# Reading an Antibody Interface, One Mutation at a Time

The target is the HTH iclR-type domain-containing protein from Archaea, part of a broad class of helix-turn-helix domains best known for binding DNA. The binder is an antibody Fv, made of a heavy and a light variable domain. Every structure and every binding outcome described here comes from a computer model's prediction, and none has been measured.

Target sequence: MSDTKIFRRMPRKLLEKVAALPDMLKEPFVALYCLESSLNRPVKAAEVAKHIGKARAYTHSLLLQLERLGLVKTSKKGKVKLFSINPERGKKE

Starting design, heavy then light chain: VH: QVQLQQPGAELVQPGTSVRLSCKASGYIFNTLAIHWVKQRPGQGLEWIGEILLLFDVVNYNEKFKTKATLTVDKSSSTAYMQLSSLTSEDSAVYYCTREENPMLGIQYWGQGTLVTVSA VL: DIQMTQSPASLSASVGETVTITCRASGNVYSPLAWYQQKQGKSPQLLVYNANNLADGVPSRFSGSESGTQYSLKINSLQPEDFGSYYCQHYYSLPWTFGSGTKLELK

Here is the predicted structure of the unmutated complex.
Amino acid sequence: MSDTKIFRRMPRKLLEKVAALPDMLKEPFVALYCLESSLNRPVKAAEVAKHIGKARAYTHSLLLQLERLGLVKTSKKGKVKLFSINPERGKKE
Amino acid sequence: QVQLQQPGAELVQPGTSVRLSCKASGYIFNTLAIHWVKQRPGQGLEWIGEILLLFDVVNYNEKFKTKATLTVDKSSSTAYMQLSSLTSEDSAVYYCTREENPMLGIQYWGQGTLVTVSA
Amino acid sequence: DIQMTQSPASLSASVGETVTITCRASGNVYSPLAWYQQKQGKSPQLLVYNANNLADGVPSRFSGSESGTQYSLKINSLQPEDFGSYYCQHYYSLPWTFGSGTKLELK
């Protein structure tokens, strides 16, 4: 599913939170949302970085900012940190 | 131009609680988070925690999770920190601070409130 | 948790000298690192963010740098108003932590 189609399916409440984000956090958030939806699994920072064309370390720092804002959750598979949309903030009204 | 207004001092009894206030002015629409920072004499700065105004999130330093409670009254643009079960270790200056852009660090600091815990 | 080890704890210098203060992170914090100045009896103020960017209004005699997990604040040609305490702080991940501080005193 293309990013445009996935983005158009984003719940209205979540779109409002995206609009309230500092601008530098919008792109990595939307990328994570689209990638998680397409892959149906938590996403690596490297995958988000590749999707937005940015450095991995920079992208990782932005995803950690999104986590402290409550929009993104982290998990682990072995030693690898994974990122997903926080279900409390972006799933249901 | 004062960004954050804090009372200058609080004298409190051991074993009680105190609620410190931090009234934001000026740039309220640009506030991402209010942070609280402790400074004891002769010791450095310790990050207590943050409240993210538009996201309704509070994050605590684990060291302070049972000591401090952060709240905000958005209608009065006032953030609060309650310190519980006060001991002499809680005697310090407490700063509220304002973050606008997550890439810039903490941009604005209140003048601090000196909390003195005495018998 | 990532700890910031700051050195030196104190430093005596004369007006016109150049000084360097360092912090070492116990783990990778990359660019999200700030330096604060606290003059005697005042609140801290932001000097440097993202390791090497000057905050608005900070004189160009201040500069920050990064090498691996080590971060430096350099002050060229010290002025009387530069004496006070300096703290590094990372904001890469929670919790945010400060270095122990450096007191810069007039020799």
């Amino acid at each position: 599913m293309s990013d445009t189609k996935i983005f158009r399916r984003m719940p209205r409440k979540l779109l409002e939170k995206v609009a309230a984000l500092p601008d530098m956090l919008k792109e990595p958030f939307v990328a994570l949302y689209c990638l998680e939806s397409s892959l149906n699994r938590p996403v690596k920072a490297a995958e988000v970085a590749k999707h937005i064309g940015k450095a991995r370390a920079y992208t990782h720092s932005l995803l950690l900012q999104l986590e402290r804002l409550g929009l993104v959750k982290t998990s682990k598979k072995g030693k690898v940190k994974l990122f997903s949309i926080n279900p409390e903030r972006g799933k249901k009204e | 131009q004062v960004q954050l207004q804090q009372p200058g001092a609080e004298l409190v009894q051991p074993g009680t609680s105190v609620r410190l206030s931090c009234k934001a002015s000026g740039y309220i629409f640009n506030t991402l988070a209010i942070h609280w920072v402790k400074q004891r004499p002769g010791q450095g700065l310790e990050w207590i925690g943050e409240i993210l105004l538009l996201f309704d999130v509070v994050n605590y330093n684990e060291k302070f999770k049972t000591k401090a409670t952060l709240t905000v009254d958005k209608s009065s643009s006032t953030a609060y920190m309650q310190l519980s079960s006060l001991t002499s270790e809680d005697s310090a200056v407490y700063y509220c601070t304002r973050e606008e852009n997550p890439m810039l660090g903490i941009q604005y600091w209140g003048q601090g409130t000196l909390v003195t815990v005495s018998a | 948790d990532i700890q910031m080890t700051q050195s030196p704890a104190s430093l005596s210098a004369s007006v016109g000298e150049t000084v360097t203060i360092t912090c070492r992170a116990s783990g990778n914090v990359y660019s999200p690192l700030a330096w604060y100045q606290q003059k005697q009896g005042k609140s801290p103020q932001l000097l440097v963010y993202n390791a090497n960017n000057l905050a608005d209004g900070v004189p160009s005699r201040f500069s920050g740098s990064e090498s691996g997990t080590q971060y430096s604040l350099k002050i060229n040609s010290l002025q009387p108003e530069d004496f006070g305490s300096y703290y590094c702080q990372h904001y890469y991940s929670l919790p945010w932590t400060f270095g122990s501080g450096t007191k810069l005193e007039l020799k």

Residues are numbered sequentially along each chain as shown.

The starting antibody sits on a patch of the target built from helix residues, among them His60, Ser61, Leu64, Gln65, Arg68 and Leu69, and from nearby loop residues such as Leu21, Pro22 and Leu71. The patch has two characters. One part is greasy, centered on target Leu69, and heavy Leu32, Leu52 and Phe55 lean against it. The other is charged: target Arg68 forms salt bridges with heavy Glu50 and Glu99, while the side chain of heavy Asn59 hydrogen-bonds to its backbone. The light chain covers the edge, where Tyr92 hydrogen-bonds to target His60 and rests on Ser61 and Leu64, and where Leu94 and Trp96 lie against Arg68. This design is the first reference, and each mutant is compared with the reference of its moment.

## 1. Heavy chain positions 54 and 59

What tyrosine in place of heavy Leu54, with arginine in place of heavy Asn59, is predicted to produce, where the target is concerned, is weaker binding. Both positions lie in CDR-H2. Leu54 only grazes target Lys17, and Tyr54 does no more. Arg59 keeps the hydrogen bond to the backbone of target Arg68, adds one to the backbone of Glu67, and lies against Arg68 as well. Light Trp96, however, loses its contact with Arg68. One plausible reason is that Arg59 brings a positive charge up to a target residue that is already positive. The reference stays as it is.

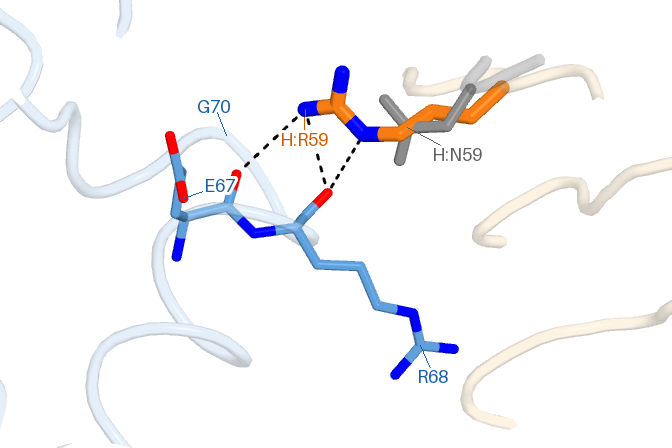
Arginine in place of heavy Asn59, with the old side chain in gray, the new one in orange, and target residues Glu67, Arg68 and Gly70 in blue. Here and below, any dashes link polar atoms that lie close in one sampled model; the discussion ignores those that don't recur across predictions.

## 2. Heavy chain position 52 and light chain position 92

In the mutant with tyrosine in place of heavy Leu52 and lysine in place of light Tyr92, the modelled bond with the target is much weaker than in the reference. Leu52, in CDR-H2, covers target Arg68 and Leu69. Light Tyr92, in CDR-L3, holds His60 by a hydrogen bond and touches Ser61 and Leu64. With both replaced, the model no longer settles on a placement for the antibody, so there are no new contacts to read. Lysine gives up the aromatic ring of Tyr92 and adds a positive charge, which may suit this edge poorly, but the pair cannot be separated. The reference is kept.

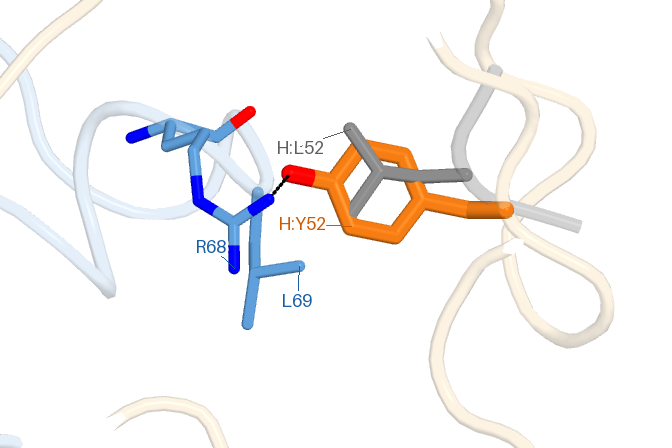
Tyrosine in place of heavy Leu52, shown with target residues Arg68 and Leu69.

## 3. Heavy chain positions 55 and 56

What valine in place of heavy Phe55, combined with leucine in place of heavy Asp56, is predicted to do to binding, relative to the reference, is reduce it sharply. Phe55 is a broad greasy contact in CDR-H2, reaching target Ala20, Leu21, Leu69 and Leu71. Its neighbor Asp56 comes only lightly near target Arg89. In the mutant, the docking becomes too uncertain for either new side chain to be assigned a partner. Valine is much smaller than phenylalanine and probably cannot cover the same greasy surface, though the change at Asp56 may contribute. The reference does not change.

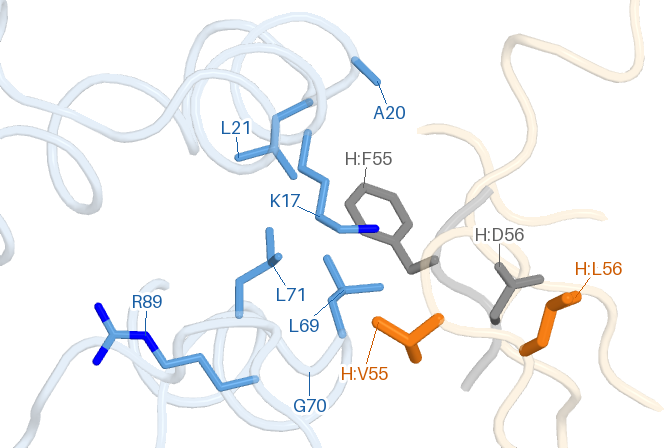
Valine in place of heavy Phe55 and leucine in place of heavy Asp56, shown with target residues including Ala20, Leu21, Leu69, Leu71 and Arg89.

## 4. Heavy chain position 56 and light chain position 92

For serine in place of heavy Asp56 with histidine in place of light Tyr92, the predicted outcome is a binder likely much looser than the reference. Here Asp56 again starts with only a slight touch on target Arg89, while light Tyr92 starts with its hydrogen bond to His60 and its contacts with Ser61 and Leu64. The mutant has no reliable predicted placement, so the fate of those contacts is unknown. Histidine is smaller and more polar than tyrosine, and may cover Leu64 less well. Which mutation matters more is left open, and the reference carries on.

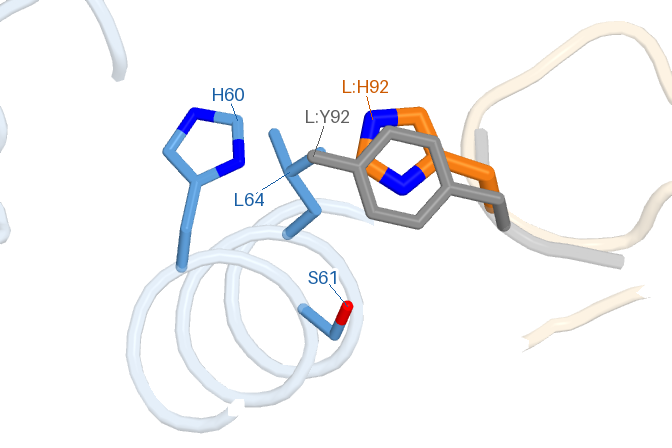
Histidine in place of light Tyr92, shown with target residues His60, Ser61 and Leu64.

## 5. Heavy chain position 32

What phenylalanine in place of heavy Leu32 is predicted to produce, where the target is concerned, is tighter binding. Leu32, in CDR-H1, touches target Pro22 and Leu69. Phe32 keeps both and reaches Arg68 too. The surroundings shift with it: heavy Leu54 now meets Leu21 and Leu69, and heavy Met103 meets Ser61, while heavy Phe55 gives up Ala20. This is a single mutation, so the gain belongs to it. The likely reason is size, since the larger aromatic side chain covers more of the greasy surface. This mutant becomes the new reference.

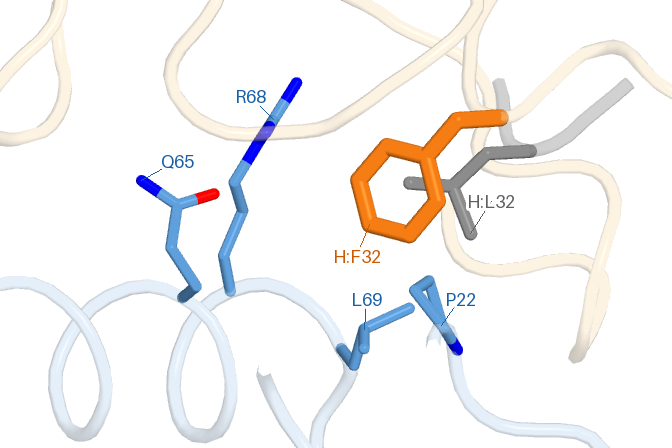
Phenylalanine in place of heavy Leu32, shown with target residues Pro22, Gln65, Arg68 and Leu69.

## 6. Heavy chain positions 32 and 103

In the mutant with tryptophan in place of heavy Phe32 and arginine in place of heavy Met103, the modelled bond with the target is weaker than in the reference. Trp32 stays on target Pro22 and Leu69 but exchanges Arg68 for Leu25. In CDR-H3, Met103 rests on Met24, Ser61 and Gln65; Arg103 keeps only Met24 and gains a hydrogen bond to Tyr58. Heavy Leu54 loses Ala20, Leu21 and Leu69. Tryptophan's extra bulk may disturb the fit around it, although Arg103 could be equally responsible. The reference remains the Phe32 design.

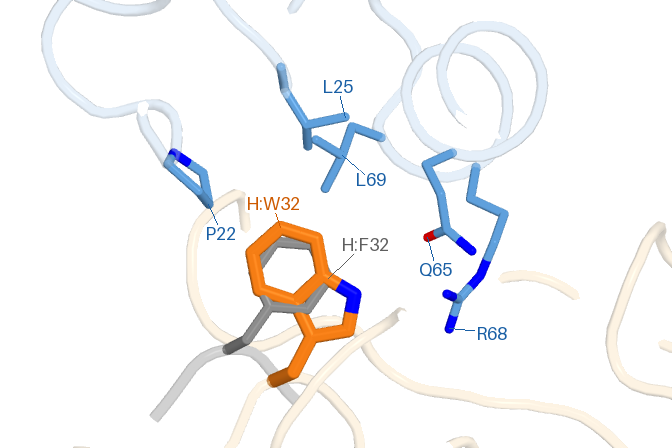
Tryptophan in place of heavy Phe32, shown with target residues Pro22, Leu25, Gln65, Arg68 and Leu69.

## 7. Heavy chain position 32 and light chain position 96

What valine in place of heavy Phe32, together with glutamate in place of light Trp96, is predicted to do to binding, relative to the reference, is cut it heavily. Phe32 covers target Pro22, Arg68 and Leu69, whereas light Trp96, in CDR-L3, makes only marginal contact with Arg68 in this reference. The mutant gives no trustworthy arrangement, so no replacement contacts can be described. Valine is smaller than phenylalanine and not aromatic, so lost coverage at position 32 is a reasonable suspect, but not a proven one. The reference is retained.

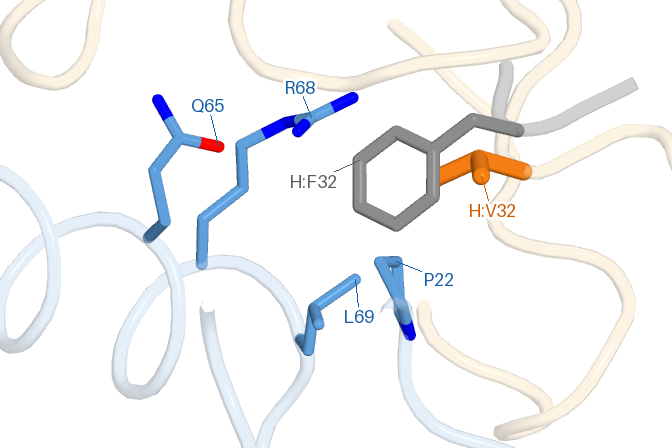
Valine in place of heavy Phe32, shown with target residues Pro22, Gln65, Arg68 and Leu69.

## 8. Heavy chain positions 35 and 55

For proline in place of heavy His35 with glutamate in place of heavy Phe55, the predicted outcome is a binder likely looser than the reference. His35, in CDR-H1, has a slight contact with target Arg68, and Pro35 has no lasting one. Phe55 rests on Lys17, Leu21, Leu69 and Leu71. Glu55 forms a salt bridge with Lys17 and still touches Leu69 and Leu71, but Leu21 is lost. Elsewhere, heavy Pro102 leaves Pro22 and heavy Met103 leaves Gln65. A charged side chain probably suits this largely greasy pocket less well, even with a lysine to pair with. The reference stands.

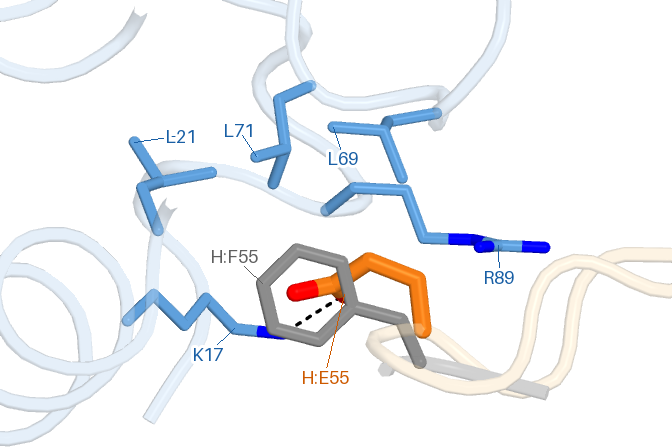
Glutamate in place of heavy Phe55, shown with target residues Lys17, Leu21, Leu69, Leu71 and Arg89.

## 9. Heavy chain position 50 and light chain position 30

What tyrosine in place of heavy Glu50, along with histidine in place of light Tyr30, is predicted to produce, where the target is concerned, is far weaker binding. Glu50, in CDR-H2, forms a salt bridge with target Arg68. Light Tyr30, in CDR-L1, rests on Ala57. The model cannot place the mutant consistently, so neither new side chain has a readable contact. Tyrosine carries no negative charge to answer the positive charge of Arg68, which is a plausible cause, though the light chain mutation may share in it. The reference goes forward unchanged.

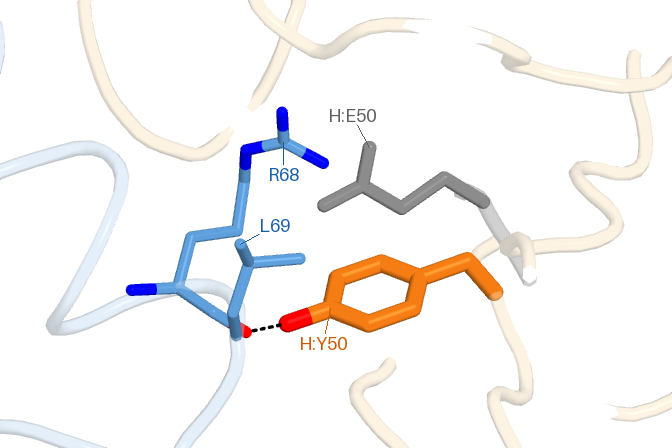
Tyrosine in place of heavy Glu50, shown with target residues Arg68 and Leu69.

## 10. Heavy chain position 32 and light chain position 94

In the mutant with methionine in place of heavy Phe32 and serine in place of light Leu94, the modelled bond with the target is much weaker than in the reference. Met32 holds on to target Leu69 but loses Pro22 and Arg68. Light Leu94, in CDR-L3, lies against Arg68, and Ser94 finds no stable partner. The loss spreads into CDR-H3, where Pro102 leaves Pro22 and Met103 leaves Ser61 and Gln65. Methionine is greasy but lacks an aromatic ring, and serine is small and polar, so both may cover the surface less well. The reference is unchanged.

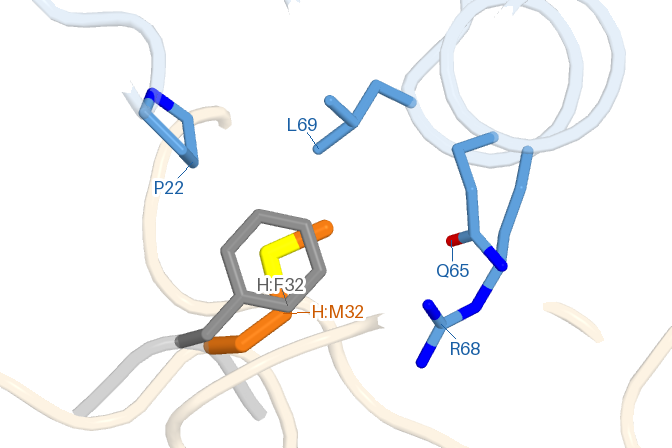
Methionine in place of heavy Phe32, shown with target residues Pro22, Gln65, Arg68 and Leu69.

## 11. Heavy chain position 54 and light chain position 30

What asparagine in place of heavy Leu54, with phenylalanine in place of light Tyr30, is predicted to do to binding, relative to the reference, is reduce it. Leu54 now sits on target Ala20, Leu21 and Leu69, and Asn54 has no steady contact at all. Light Phe30 keeps the contact with Ala57 that Tyr30 makes. Nearby, heavy Phe32 loses Arg68, and heavy Phe55 loses Lys17 and Leu71. Asparagine is polar and a poor match for greasy neighbors, which probably explains part of the drop. The reference holds its place.

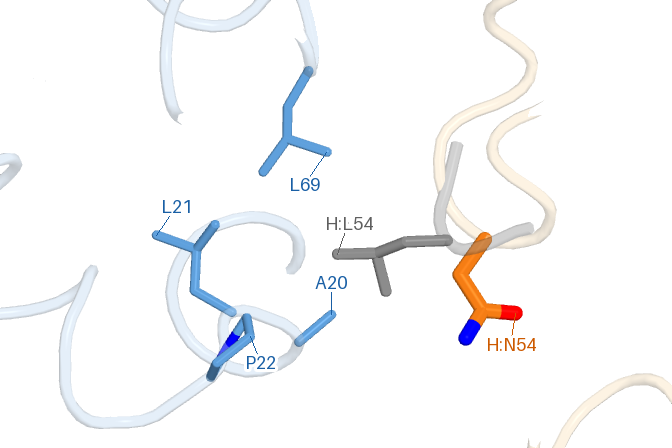
Asparagine in place of heavy Leu54, shown with target residues Ala20, Leu21, Pro22 and Leu69.

## 12. Heavy chain positions 52 and 54

For tryptophan in place of heavy Leu52 with glutamine in place of heavy Leu54, the predicted outcome is a binder likely much looser than the reference. Trp52 still covers target Arg68 and Leu69, just as Leu52 does. Gln54 is left with a faint touch on Ala20, where Leu54 also covers Leu21 and Leu69. Heavy Phe32 loses both Arg68 and Leu69. Glutamine's polarity probably fits this greasy spot badly, and the bulk of Trp52 may add to the disturbance; the pair does not tell them apart. The reference is kept.

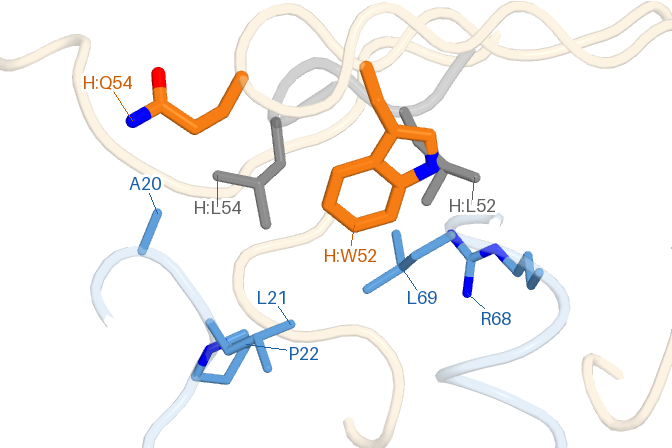
Tryptophan in place of heavy Leu52 and glutamine in place of heavy Leu54, shown with target residues Ala20, Leu21, Pro22, Arg68 and Leu69.

## 13. Light chain positions 32 and 92

What histidine in place of light Pro32, with glutamate in place of light Tyr92, is predicted to produce, where the target is concerned, is tighter binding. Pro32, in CDR-L1, just grazes target Ser61, while His32 rests on it properly. Glu92 keeps a hydrogen bond to His60, lies against that residue, and forms a salt bridge with Lys81, but gives up Ser61 and Leu64. Light Tyr30 now meets His60 and heavy Phe55 meets Ala20, while heavy Pro102 loses Pro22 and heavy Met103 loses Met24. The opposite charges of Glu92 and Lys81 offer a likely reason, but the two mutations arrive together and share the credit. This mutant becomes the reference.

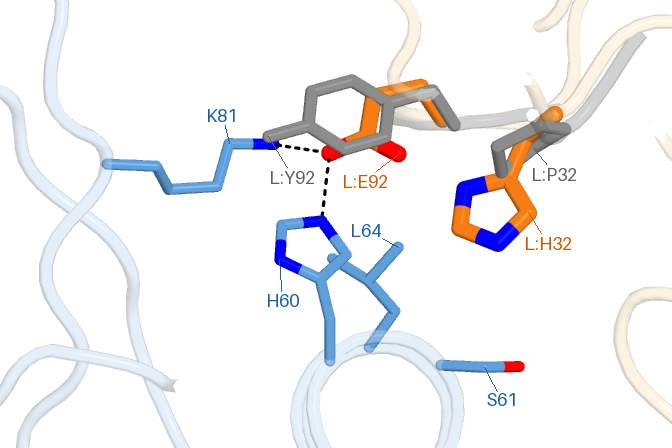
Glutamate in place of light Tyr92 and histidine in place of light Pro32, with the old binder laid onto the new pose and target residues His60, Ser61, Leu64 and Lys81.

## 14. Light chain position 30

In the mutant with glutamine in place of light Tyr30, the modelled bond with the target is weaker than in the reference. Tyr30 rests on target His60, next to the hydrogen bond that light Glu92 makes to the same residue. Gln30 makes no lasting contact. Because nothing else changes, the loss can be assigned to this position. Glutamine has no aromatic ring to lay against His60, which is the simplest explanation. The reference keeps its tyrosine.

## 15. Heavy chain position 102

What histidine in place of heavy Pro102 is predicted to do to binding, relative to the reference, is reduce it severely. Pro102, in CDR-H3, rests on target Gln65. His102 moves to Met24 instead, and light Tyr30 picks up a contact with Lys81. One contact is traded for another and a further one is gained, so the contacts alone do not account for so large a drop. Since this is a single mutation, the position is clearly sensitive in the model, even if the cause is not visible. The reference is unaltered.

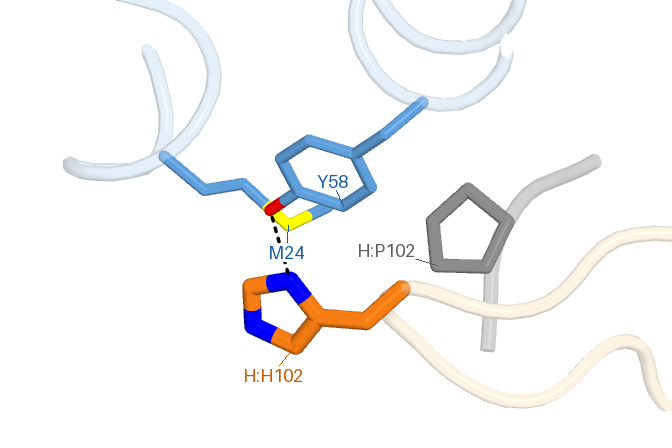
Histidine in place of heavy Pro102, with the old binder laid onto the new pose and target residues Met24 and Tyr58.

## 16. Heavy chain positions 32 and 52

For asparagine in place of heavy Phe32 with aspartate in place of heavy Leu52, the predicted outcome is a binder likely much looser than the reference. Phe32 and Leu52 both cover target Arg68 and Leu69, side by side. In the mutant, the position of the antibody on the target is no longer well defined, and no contacts can be assigned. Two greasy side chains have become polar or charged, which probably removes the cover over Leu69; a negative charge near Arg68 does not rescue the prediction. The reference remains.

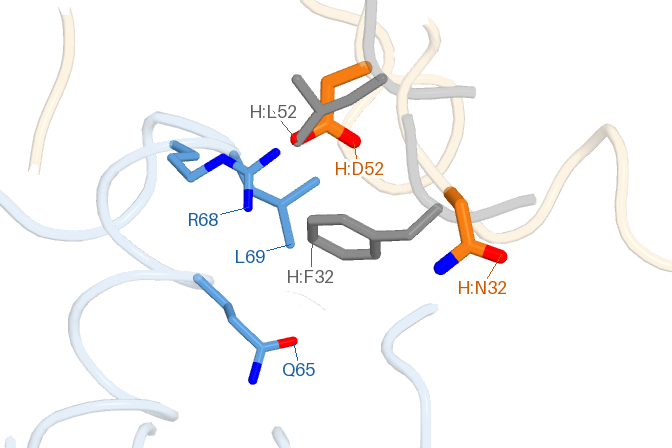
Aspartate in place of heavy Leu52 and asparagine in place of heavy Phe32, with the mutant laid onto the earlier design's pose and target residues Gln65, Arg68 and Leu69.

## 17. Light chain position 30

What tryptophan in place of light Tyr30 is predicted to produce, where the target is concerned, is weaker binding. Trp30 rests on target His60, exactly as Tyr30 does, so the contacts do not explain the result. Tryptophan is bulkier than tyrosine and lacks its hydroxyl group, and either difference could matter at this edge. An aromatic ring alone is evidently not enough here. The reference still carries Tyr30.

## 18. Heavy chain positions 104 and 106

In the mutant with arginine in place of heavy Leu104 and leucine in place of heavy Ile106, the modelled bond with the target is stronger than in the reference. Both positions are in CDR-H3, and neither touches the target steadily before or after. The visible changes are elsewhere: heavy His35 gains a hydrogen bond to target Arg68, and heavy Phe55 loses Leu71. Any benefit must be indirect, perhaps through small shifts within the antibody, but the contacts do not show how, nor which mutation matters. This mutant becomes the reference.

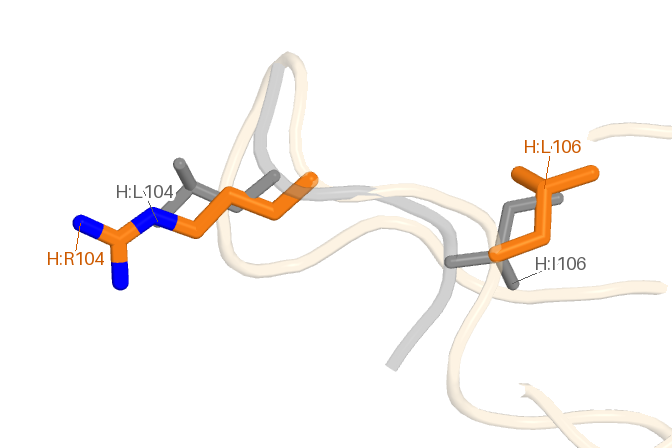
Arginine in place of heavy Leu104 and leucine in place of heavy Ile106, with no target residue close enough to be drawn.

## The final design

The last reference is the overall best, and it is predicted to bind far more tightly than the starting design. It carries heavy Phe32, Arg104 and Leu106, and light His32 and Glu92.

Final design, heavy then light chain: VH: QVQLQQPGAELVQPGTSVRLSCKASGYIFNTFAIHWVKQRPGQGLEWIGEILLLFDVVNYNEKFKTKATLTVDKSSSTAYMQLSSLTSEDSAVYYCTREENPMRGLQYWGQGTLVTVSA VL: DIQMTQSPASLSASVGETVTITCRASGNVYSHLAWYQQKQGKSPQLLVYNANNLADGVPSRFSGSESGTQYSLKINSLQPEDFGSYYCQHYESLPWTFGSGTKLELK

Its modelled interface is confident. Heavy Phe32, Leu52, Leu54 and Val57 all meet target Leu69, while Phe55 covers Lys17, Ala20 and Leu21. Around target Arg68, Glu50 and Glu99 form salt bridges and His35 and Asn59 form hydrogen bonds. On the light chain, Glu92 holds His60 and Lys81.

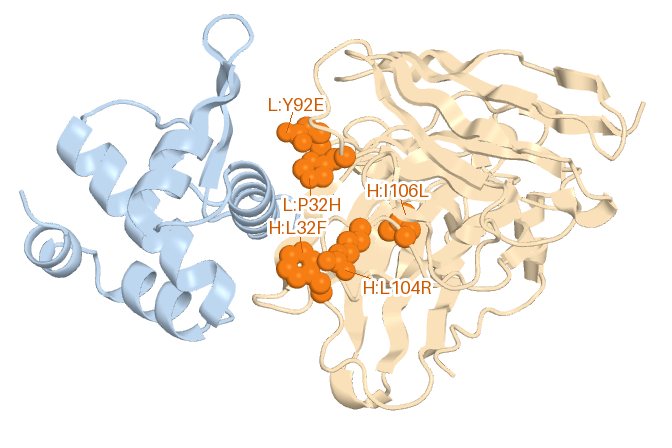
The whole final complex, with the target in pale blue, the binder in pale orange, and the side chains that differ from the start as orange spheres.

## What this target wants from a binder

The predictions favor a greasy heavy chain surface over target Leu69 and its neighbors. At heavy 32, phenylalanine beats leucine in a direct comparison; tryptophan, valine, methionine and asparagine all fare worse, though each is tested with a partner. Leucine is favored at heavy 52 and 54 and phenylalanine at 55, where every polar, charged or resized replacement loses ground, again always in pairs.

Target Arg68 calls for negative charge. Keeping heavy Glu50 and Glu99 is the sensible choice, although only Glu50 is tested, and not alone. Asparagine at heavy 59 also looks preferable to arginine, with the same caution.

On the light chain, tyrosine at position 30 is well supported, since glutamine and tryptophan each weaken the prediction alone. At light 92, glutamate is favored near His60 and Lys81, but its gain comes together with His32, which is not among the main contacts of the final interface. Lysine and histidine at 92 both appear in much weaker mutants.

In CDR-H3, Pro102 is best left alone, while positions 104 and 106 show that residues away from the target can matter for reasons the contacts do not reveal. Above all, the predictions warn against putting polar or shrunken side chains over the greasy patch, and against giving up the negative charge that faces Arg68.